Designing a nanobody against a Zn-ribbon-containing protein from Bacteroidota

The target was a Zn-ribbon-containing, possibly RNA-binding protein from Bacteroidota, perhaps represented here by a single domain.

Target sequence: MKKEHTARRADTYTLKEAISELLNAYKLRGKFNETYLVASWSRIMGTAIANRTGRIYISNRKLFVQITSAPLKNELAMSKSKIIEILNREAREDVLDDVIFI

Starting nanobody, numbered sequentially along the chain: EVQLQESGGGLVQAGGSLRLSCAASGRTSSIDIDGWFRQAPGKEREFVAEINGEINFTYYADSVKGRFTISRDNAKNTVYLQMNSLKPEDTAVYYCAAEDRSTGEYDYWGQGTQVTVSS

Co-folded model of the target and the binder:
Amino acid sequence: MKKEHTARRADTYTLKEAISELLNAYKLRGKFNETYLVASWSRIMGTAIANRTGRIYISNRKLFVQITSAPLKNELAMSKSKIIEILNREAREDVLDDVIFI
Amino acid sequence: EVQLQESGGGLVQAGGSLRLSCAASGRTSSIDIDGWFRQAPGKEREFVAEINGEINFTYYADSVKGRFTISRDNAKNTVYLQMNSLKPEDTAVYYCAAEDRSTGEYDYWGQGTQVTVSS
């Protein structure tokens, strides 16, 4: 025995929106955004920086980024506040309080 | 759709200066990283300088740091490379390029302008 609808409605409340609600319901949104930011570093910061980047990870709302060039590390530190702003904007959520270059 | 055109190259004596220009058209908001590269005869193309307008960041190859300055005039949609204290080893074809942050690649290139530094 089946229940059938005489008409199906195509709802523009999409798979994307349903996935977002599921992530929120299981409290996974923050972890998803962190993984996205780590994967997006090269795209956001550009090739010259990405080529001199080692390990990247997030801990306690801080993004830790290994930079293999000490002069580059010092120069990036001067742009820290703008980098935090851009990364949070990319995540569409206030994920980061700080960026630490190691 | 993005088109880049270099100008300002030429012959200059060692110790002299040149200013290269790169006029851009068709730039979108995600194309906000600009760079200069150079290629000397028989050598691989090498990075010279980069400007990332979104994070207000400039970066230089060690061989040109302190002598070259990259800048951008957004009103004119033009990127500059001020080259001071030029040396014969700076002789090369100079290319401007643009990186789309959405791709993370330098996808757009100019035709190049020759810089020749005589001793």

All structures and effects described here came from computation, and none was measured by experiment.

In the first trial, the Gly53Leu variant was predicted to bind the target about as well as the baseline, which was the starting design. Position 53 lies in the binder's CDR2, and neither glycine nor leucine made a steady contact there. A hydrophobic side chain has little to offer without a surface to bury against. The substitution was not kept.

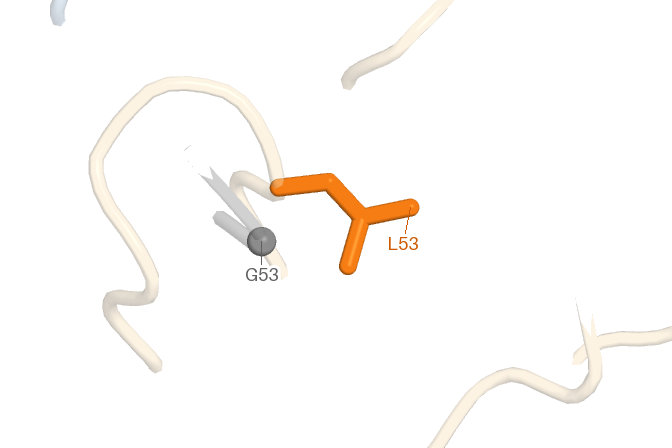
Gly53Leu, with no target residue near enough to draw; in the close-ups, old side chains are gray, new ones orange and target residues blue. Dashes in these pictures mark polar contacts in a single prediction; a bond that most other predictions lack is treated as absent in the text.

The second trial, Arg101Leu in CDR3, tended to worsen predicted binding. The arginine had only grazed the target's Arg43 and Ile44, yet with leucine the binder could not be placed with confidence. Such light contacts did not explain the loss, and the arginine stayed.

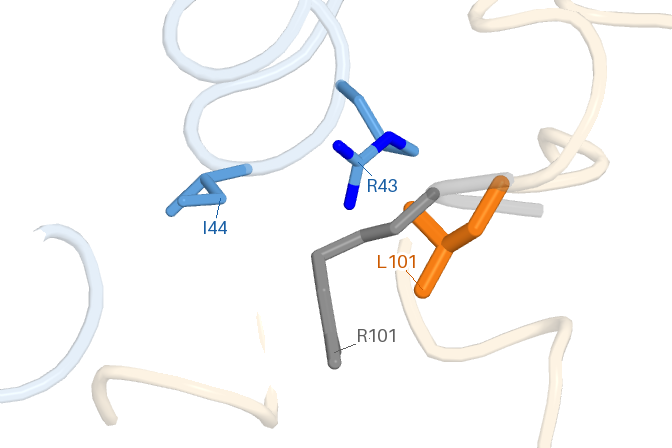
Arg101Leu beside target Arg43 and Ile44.

According to the model, the third trial, Glu50Asn/Asn56Arg/Arg101Glu, likely diminished binding. In CDR2, Glu50 had brushed target Met45 and Ala48, and Asn56 had brushed target Ser79. The variant had no reliable pose and was dropped. Losing Arg101 again was a plausible cause, but three simultaneous changes in charge could not be told apart.

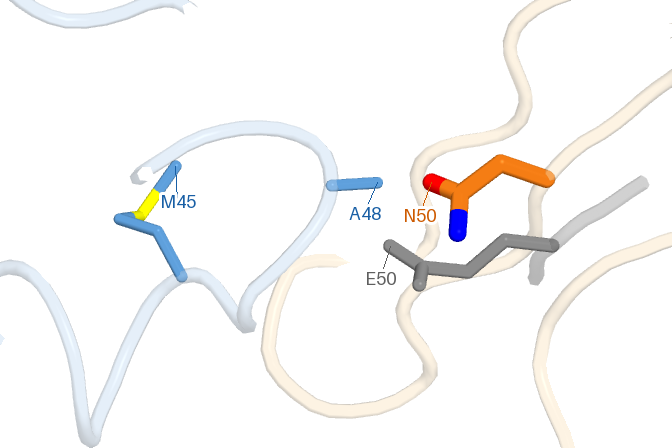
Glu50Asn near target Met45 and Ala48.

In the fourth trial, the predicted grip of the Gly104Thr variant neither tightened nor loosened. This CDR3 position hydrogen-bonded to target Thr47 through its backbone, and threonine preserved that bond while packing against target Ser42. Elsewhere, binder Asn52 bonded to the backbone of target Ile44, binder Arg101 leaned on target Arg43, and the backbone of binder Glu105 bonded to target Thr47. The added contacts brought no clear benefit, so glycine remained.

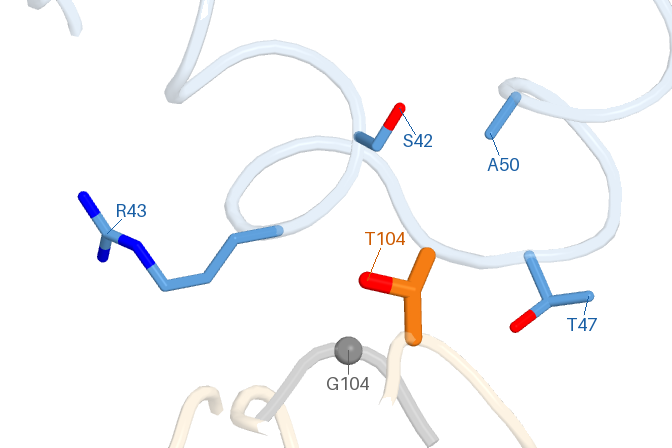
Gly104Thr among target Ser42, Arg43, Thr47 and Ala50.

The Phe57Asn/Tyr59Phe/Thr103Asn variant of the fifth trial was expected to bind less avidly than the baseline. In CDR2, Phe57 had rested against Ile49, Leu72, Glu75 and Leu76 of the target's helices, while Tyr59 had packed against target Ala48, Arg52 and Leu72 and hydrogen-bonded to that arginine. Thr103 in CDR3 had merely skimmed target Arg43. No convincing complex emerged, and the set was discarded. A small polar asparagine seemed a poor substitute for a ring on a largely hydrophobic patch, although this trial did not isolate it.

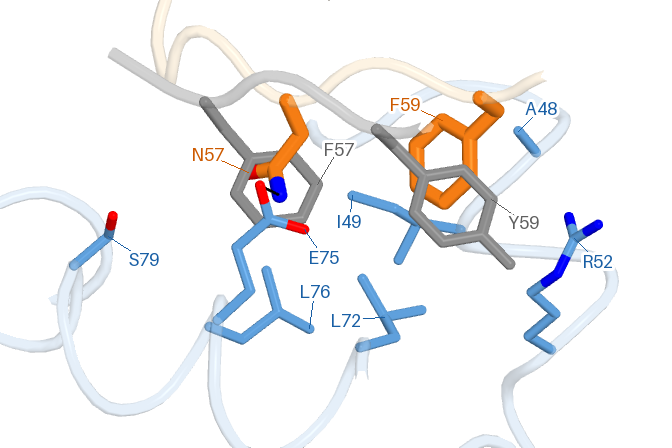
Phe57Asn and Tyr59Phe facing target Ala48, Ile49, Arg52, Leu72, Glu75 and Leu76.

The sixth trial, Tyr59Phe alone, tended to leave predicted binding unchanged. Removing the hydroxyl cost the hydrogen bond to target Arg52, but the ring still lay against target Ala48, Arg52 and Leu72. In this background the packing apparently sufficed, which pointed suspicion for the fifth trial toward its other substitutions. Tyrosine was retained.

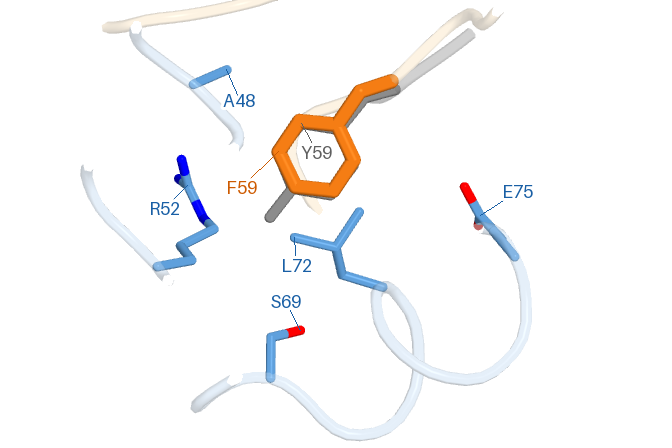
Tyr59Phe with target Ala48, Arg52, Leu72 and Glu75.

By the model's account, the seventh trial, Ile55Phe/Arg101Lys/Gly104Pro, likely weakened binding. Ile55 in CDR2 had nestled against target Met45, Lys82 and Ile86, and the variant found no dependable binding position. Each substitution carried a risk: phenylalanine is bulkier than isoleucine, lysine keeps arginine's charge but offers fewer hydrogen bonds, and proline stiffens a loop and lacks a backbone NH. None could be singled out, and none was kept.

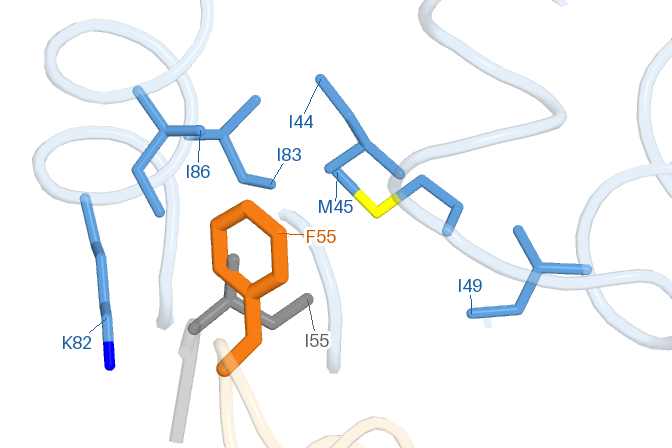
Ile55Phe near target Met45, Ile49, Lys82, Ile83 and Ile86.

In the eighth trial, the modelled grip of the Asp32Asn variant tightened. The CDR1 aspartate had made no steady contact, whereas asparagine lightly touched target Arg43 and Ile44, and binder Asn52 gained a hydrogen bond to the backbone of target Ile44. These target residues lie at the end of a helix, where backbone carbonyls are typically left unpaired. An amide can donate hydrogen bonds to such groups and a carboxylate cannot, which may explain the gain. This variant became the baseline.

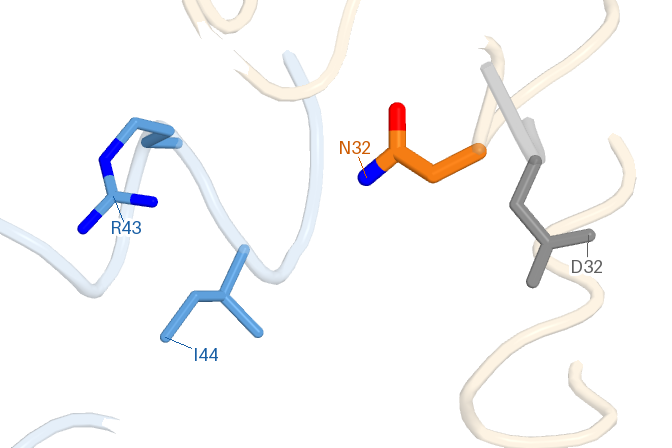
Asp32Asn beside target Arg43 and Ile44.

In the ninth trial, the Glu50Asn variant was predicted to bind more avidly than the new baseline. Glutamate had grazed target Met45, Ala48 and Ile49, while the shorter asparagine grazed only Ala48. Binder Asn32 now hydrogen-bonded to the backbone of target Arg43, and binder Glu99 in CDR3 packed against target Thr47. Removing a charge from beside nonpolar residues probably let the surfaces settle together. The substitution had been part of the unfavorable third trial, showing how a combination can conceal a useful change. It was carried forward with Asp32Asn.

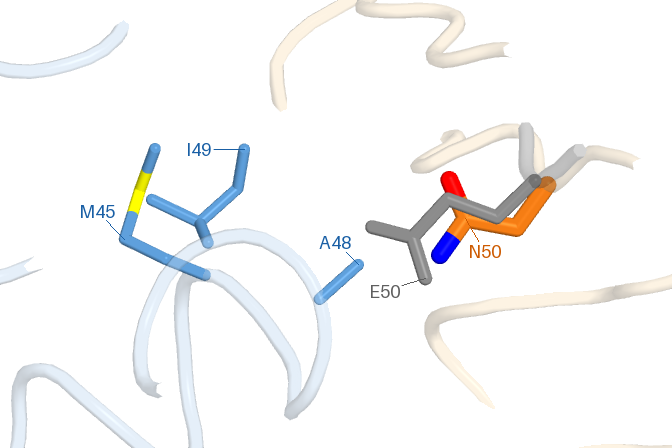
Glu50Asn near target Met45, Ala48 and Ile49.

The tenth trial, Ile33Val/Gly53Leu/Ser102Tyr, tended to worsen predicted binding greatly. In CDR1, Val33 kept faint contact with target Met45 and Gly46 but no longer reached Ile44, and Leu53 again had no steady partner. In CDR3, Tyr102 packed against target Arg43, which serine had only brushed. Binder Asn52 gained a bond to the backbone of target Met45. Binder Arg101 now packed against target Arg43 without their positive charges crowding each other, but lost a salt bridge that it made with target Glu90 in the baseline. That loss may have outweighed the gains, and the set was rejected.

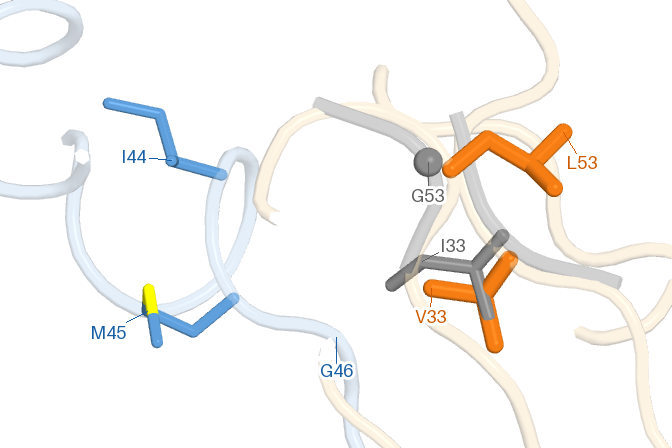
Ile33Val and Gly53Leu, with target Ile44, Met45 and Gly46.

From what the model said, the eleventh trial, Tyr106Ile, likely diminished binding by a wide margin. This CDR3 tyrosine had made only glancing contact with target Thr47, yet the variant could not be positioned reliably. The contacts did not account for so large an effect, and the baseline stood.

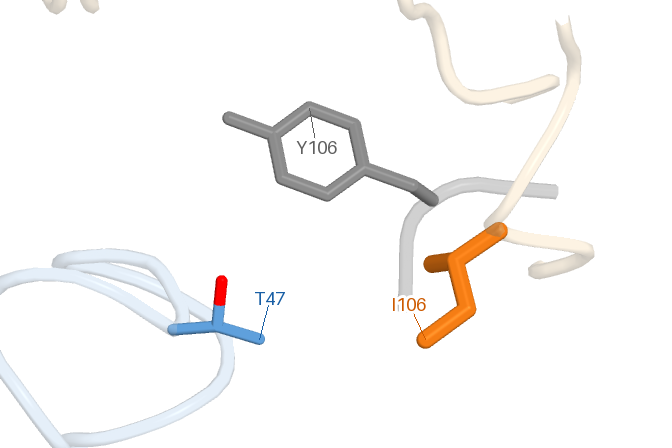
Tyr106Ile near target Thr47, with the variant laid onto the earlier design's pose.

In the twelfth trial, the computed grip of the Ser102Tyr variant loosened sharply. Tyrosine, like serine, only skimmed target Arg43. Binder Glu54 gained a salt bridge with target Arg89, but binder Arg101 again drew its charge away from target Arg43 and lost its bridge to Glu90. In this background the large ring seemed to displace its neighbor, which could also have accounted for the tenth trial. Serine stayed.

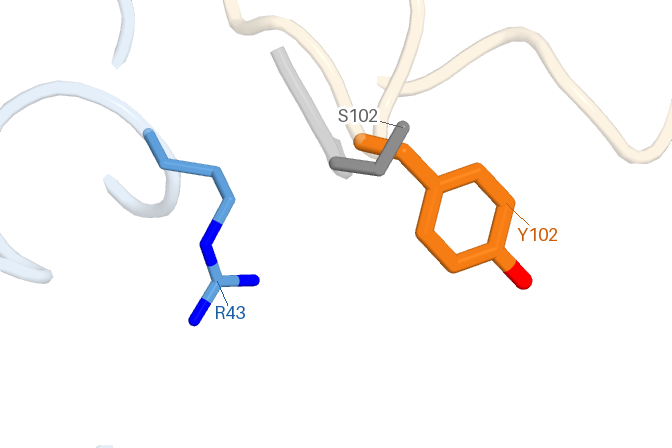
Ser102Tyr beside target Arg43.

The thirteenth trial returned to Tyr59Phe, and the variant was expected to bind far less avidly than the baseline. As before, the hydrogen bond to target Arg52 disappeared, but this time the ring also left target Ala48, packing only against Arg52 and Leu72. With asparagines at binder positions 32 and 50, the hydroxyl may have become necessary to hold the ring in place. A substitution tolerated in one background was thus costly in another, and it was not kept.

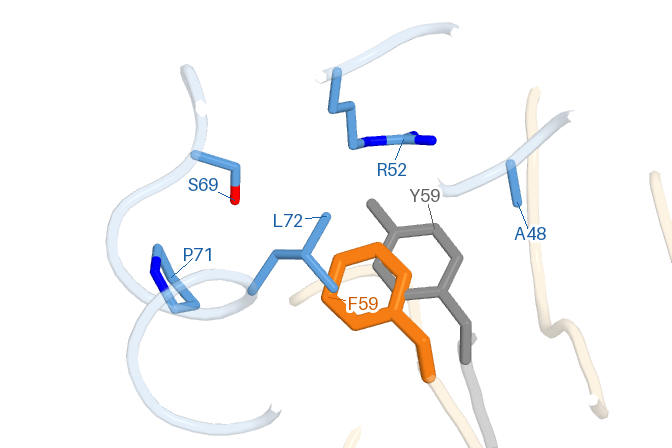
Tyr59Phe among target Ala48, Arg52, Ser69, Pro71 and Leu72.

The fourteenth trial, Asn50Tyr/Tyr59Phe/Gly104Leu, tended to worsen modelled binding. The binder shifted on the target. Tyr50 packed against target Ala48 and Ile49 and bonded to the backbone of Met45, Leu104 met target Ser42, and binder Tyr106 settled against target Thr47. However, Phe59 left target Ala48 and Arg52 to lie against Pro71 and Leu72. Binder Asn32 also lost its bond to target Arg43, and binder Arg101 parted from both Arg43 and Glu90. The new packing apparently failed to repay the lost polar contacts, and the set was dropped.

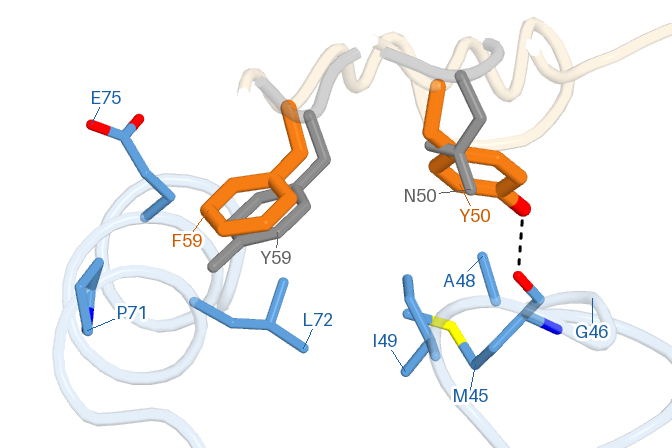
Asn50Tyr and Tyr59Phe near target Met45, Ala48, Ile49, Pro71 and Leu72, with the old binder laid onto the new pose.

According to the model, the fifteenth trial, Ile33Val/Asp34Thr/Tyr106Ile, likely enhanced binding greatly. Val33 grazed target Met45 and Gly46 and gave up Ile44, position 34 in CDR1 had no steady contact before or after, and Ile106 touched target Thr47 as lightly as tyrosine had. Binder Asn52 gained a hydrogen bond to the backbone of target Met45, as it had in the tenth trial, which also contained valine. These small differences did not fully explain the gain, particularly since Tyr106Ile alone had fared so poorly. The substitutions may have reshaped the loops together, and none could take sole credit. All three entered the baseline.

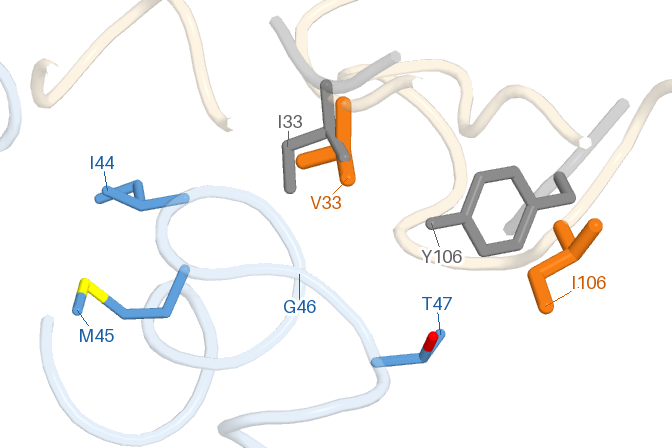
Ile33Val and Tyr106Ile with target Ile44, Met45, Gly46 and Thr47.

In the sixteenth trial, the predicted grip of the Ser102Tyr variant was neither tighter nor looser. Tyrosine again only brushed target Arg43, but this time binder Arg101 kept its bridge to target Glu90. That supported the inference that the earlier penalty came from disturbing the arginine. With nothing gained, serine was retained.

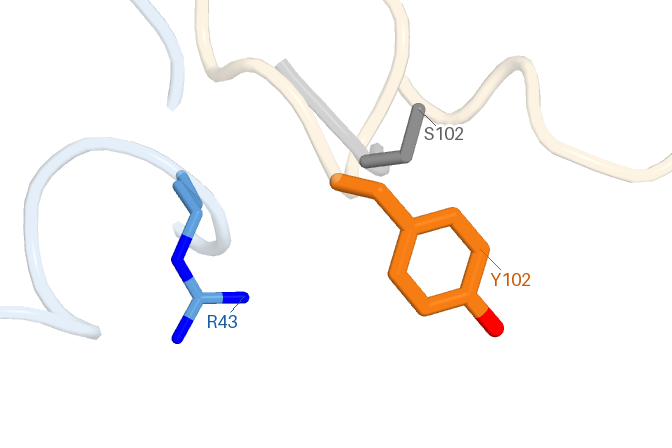
Ser102Tyr next to target Arg43.

The best design overall was therefore that of the fifteenth trial, Asp32Asn/Ile33Val/Asp34Thr/Glu50Asn/Tyr106Ile. Its interface was modelled with confidence, and it was predicted to bind far better than the starting design.

Final sequence: EVQLQESGGGLVQAGGSLRLSCAASGRTSSINVTGWFRQAPGKEREFVANINGEINFTYYADSVKGRFTISRDNAKNTVYLQMNSLKPEDTAVYYCAAEDRSTGEIDYWGQGTQVTVSS

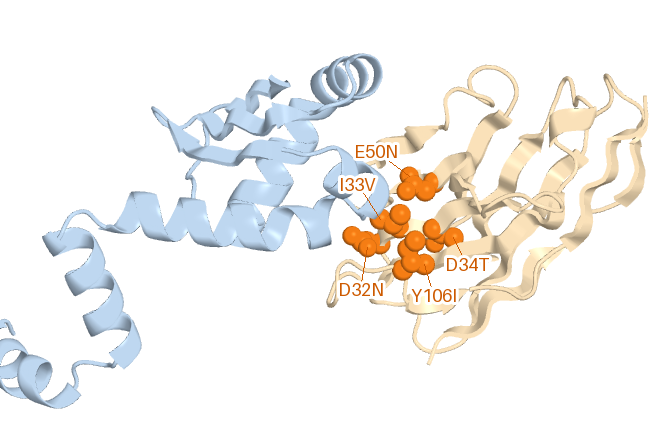
The whole final complex, with the target pale blue, the binder pale orange and side chains that differ from the start as orange spheres.

Taken together, the predictions favored neutral hydrogen-bond donors facing the target's backbone from Arg43 to Met45, supplied by binder Asn32 and Asn52, and a small uncharged residue at binder position 50. The hydrophobic side of the interface rested on binder Ile55 against target Met45 and Ile86, Phe57 against target Ile49, Leu72 and Leu76, and framework Phe47 against target Ala48. Binder position 59 was best left as tyrosine, which combined ring packing with a hydrogen bond to target Arg52. Charged residues persisted where they had partners: binder Glu99 with target Thr47, framework Lys65 with target Glu75, and binder Arg101 with target Glu90, despite the nearby Arg43. Not all of these positions were tested individually.

The predictions favored keeping Val33, Thr34 and Ile106 together as a set, and gave no reward for extra bulk at binder positions 53, 102 or 104. They argued against acidic side chains at positions 32 and 50, against removing the hydroxyl of Tyr59 from the improved binder, and against replacing Arg101 or pulling it away from target Glu90.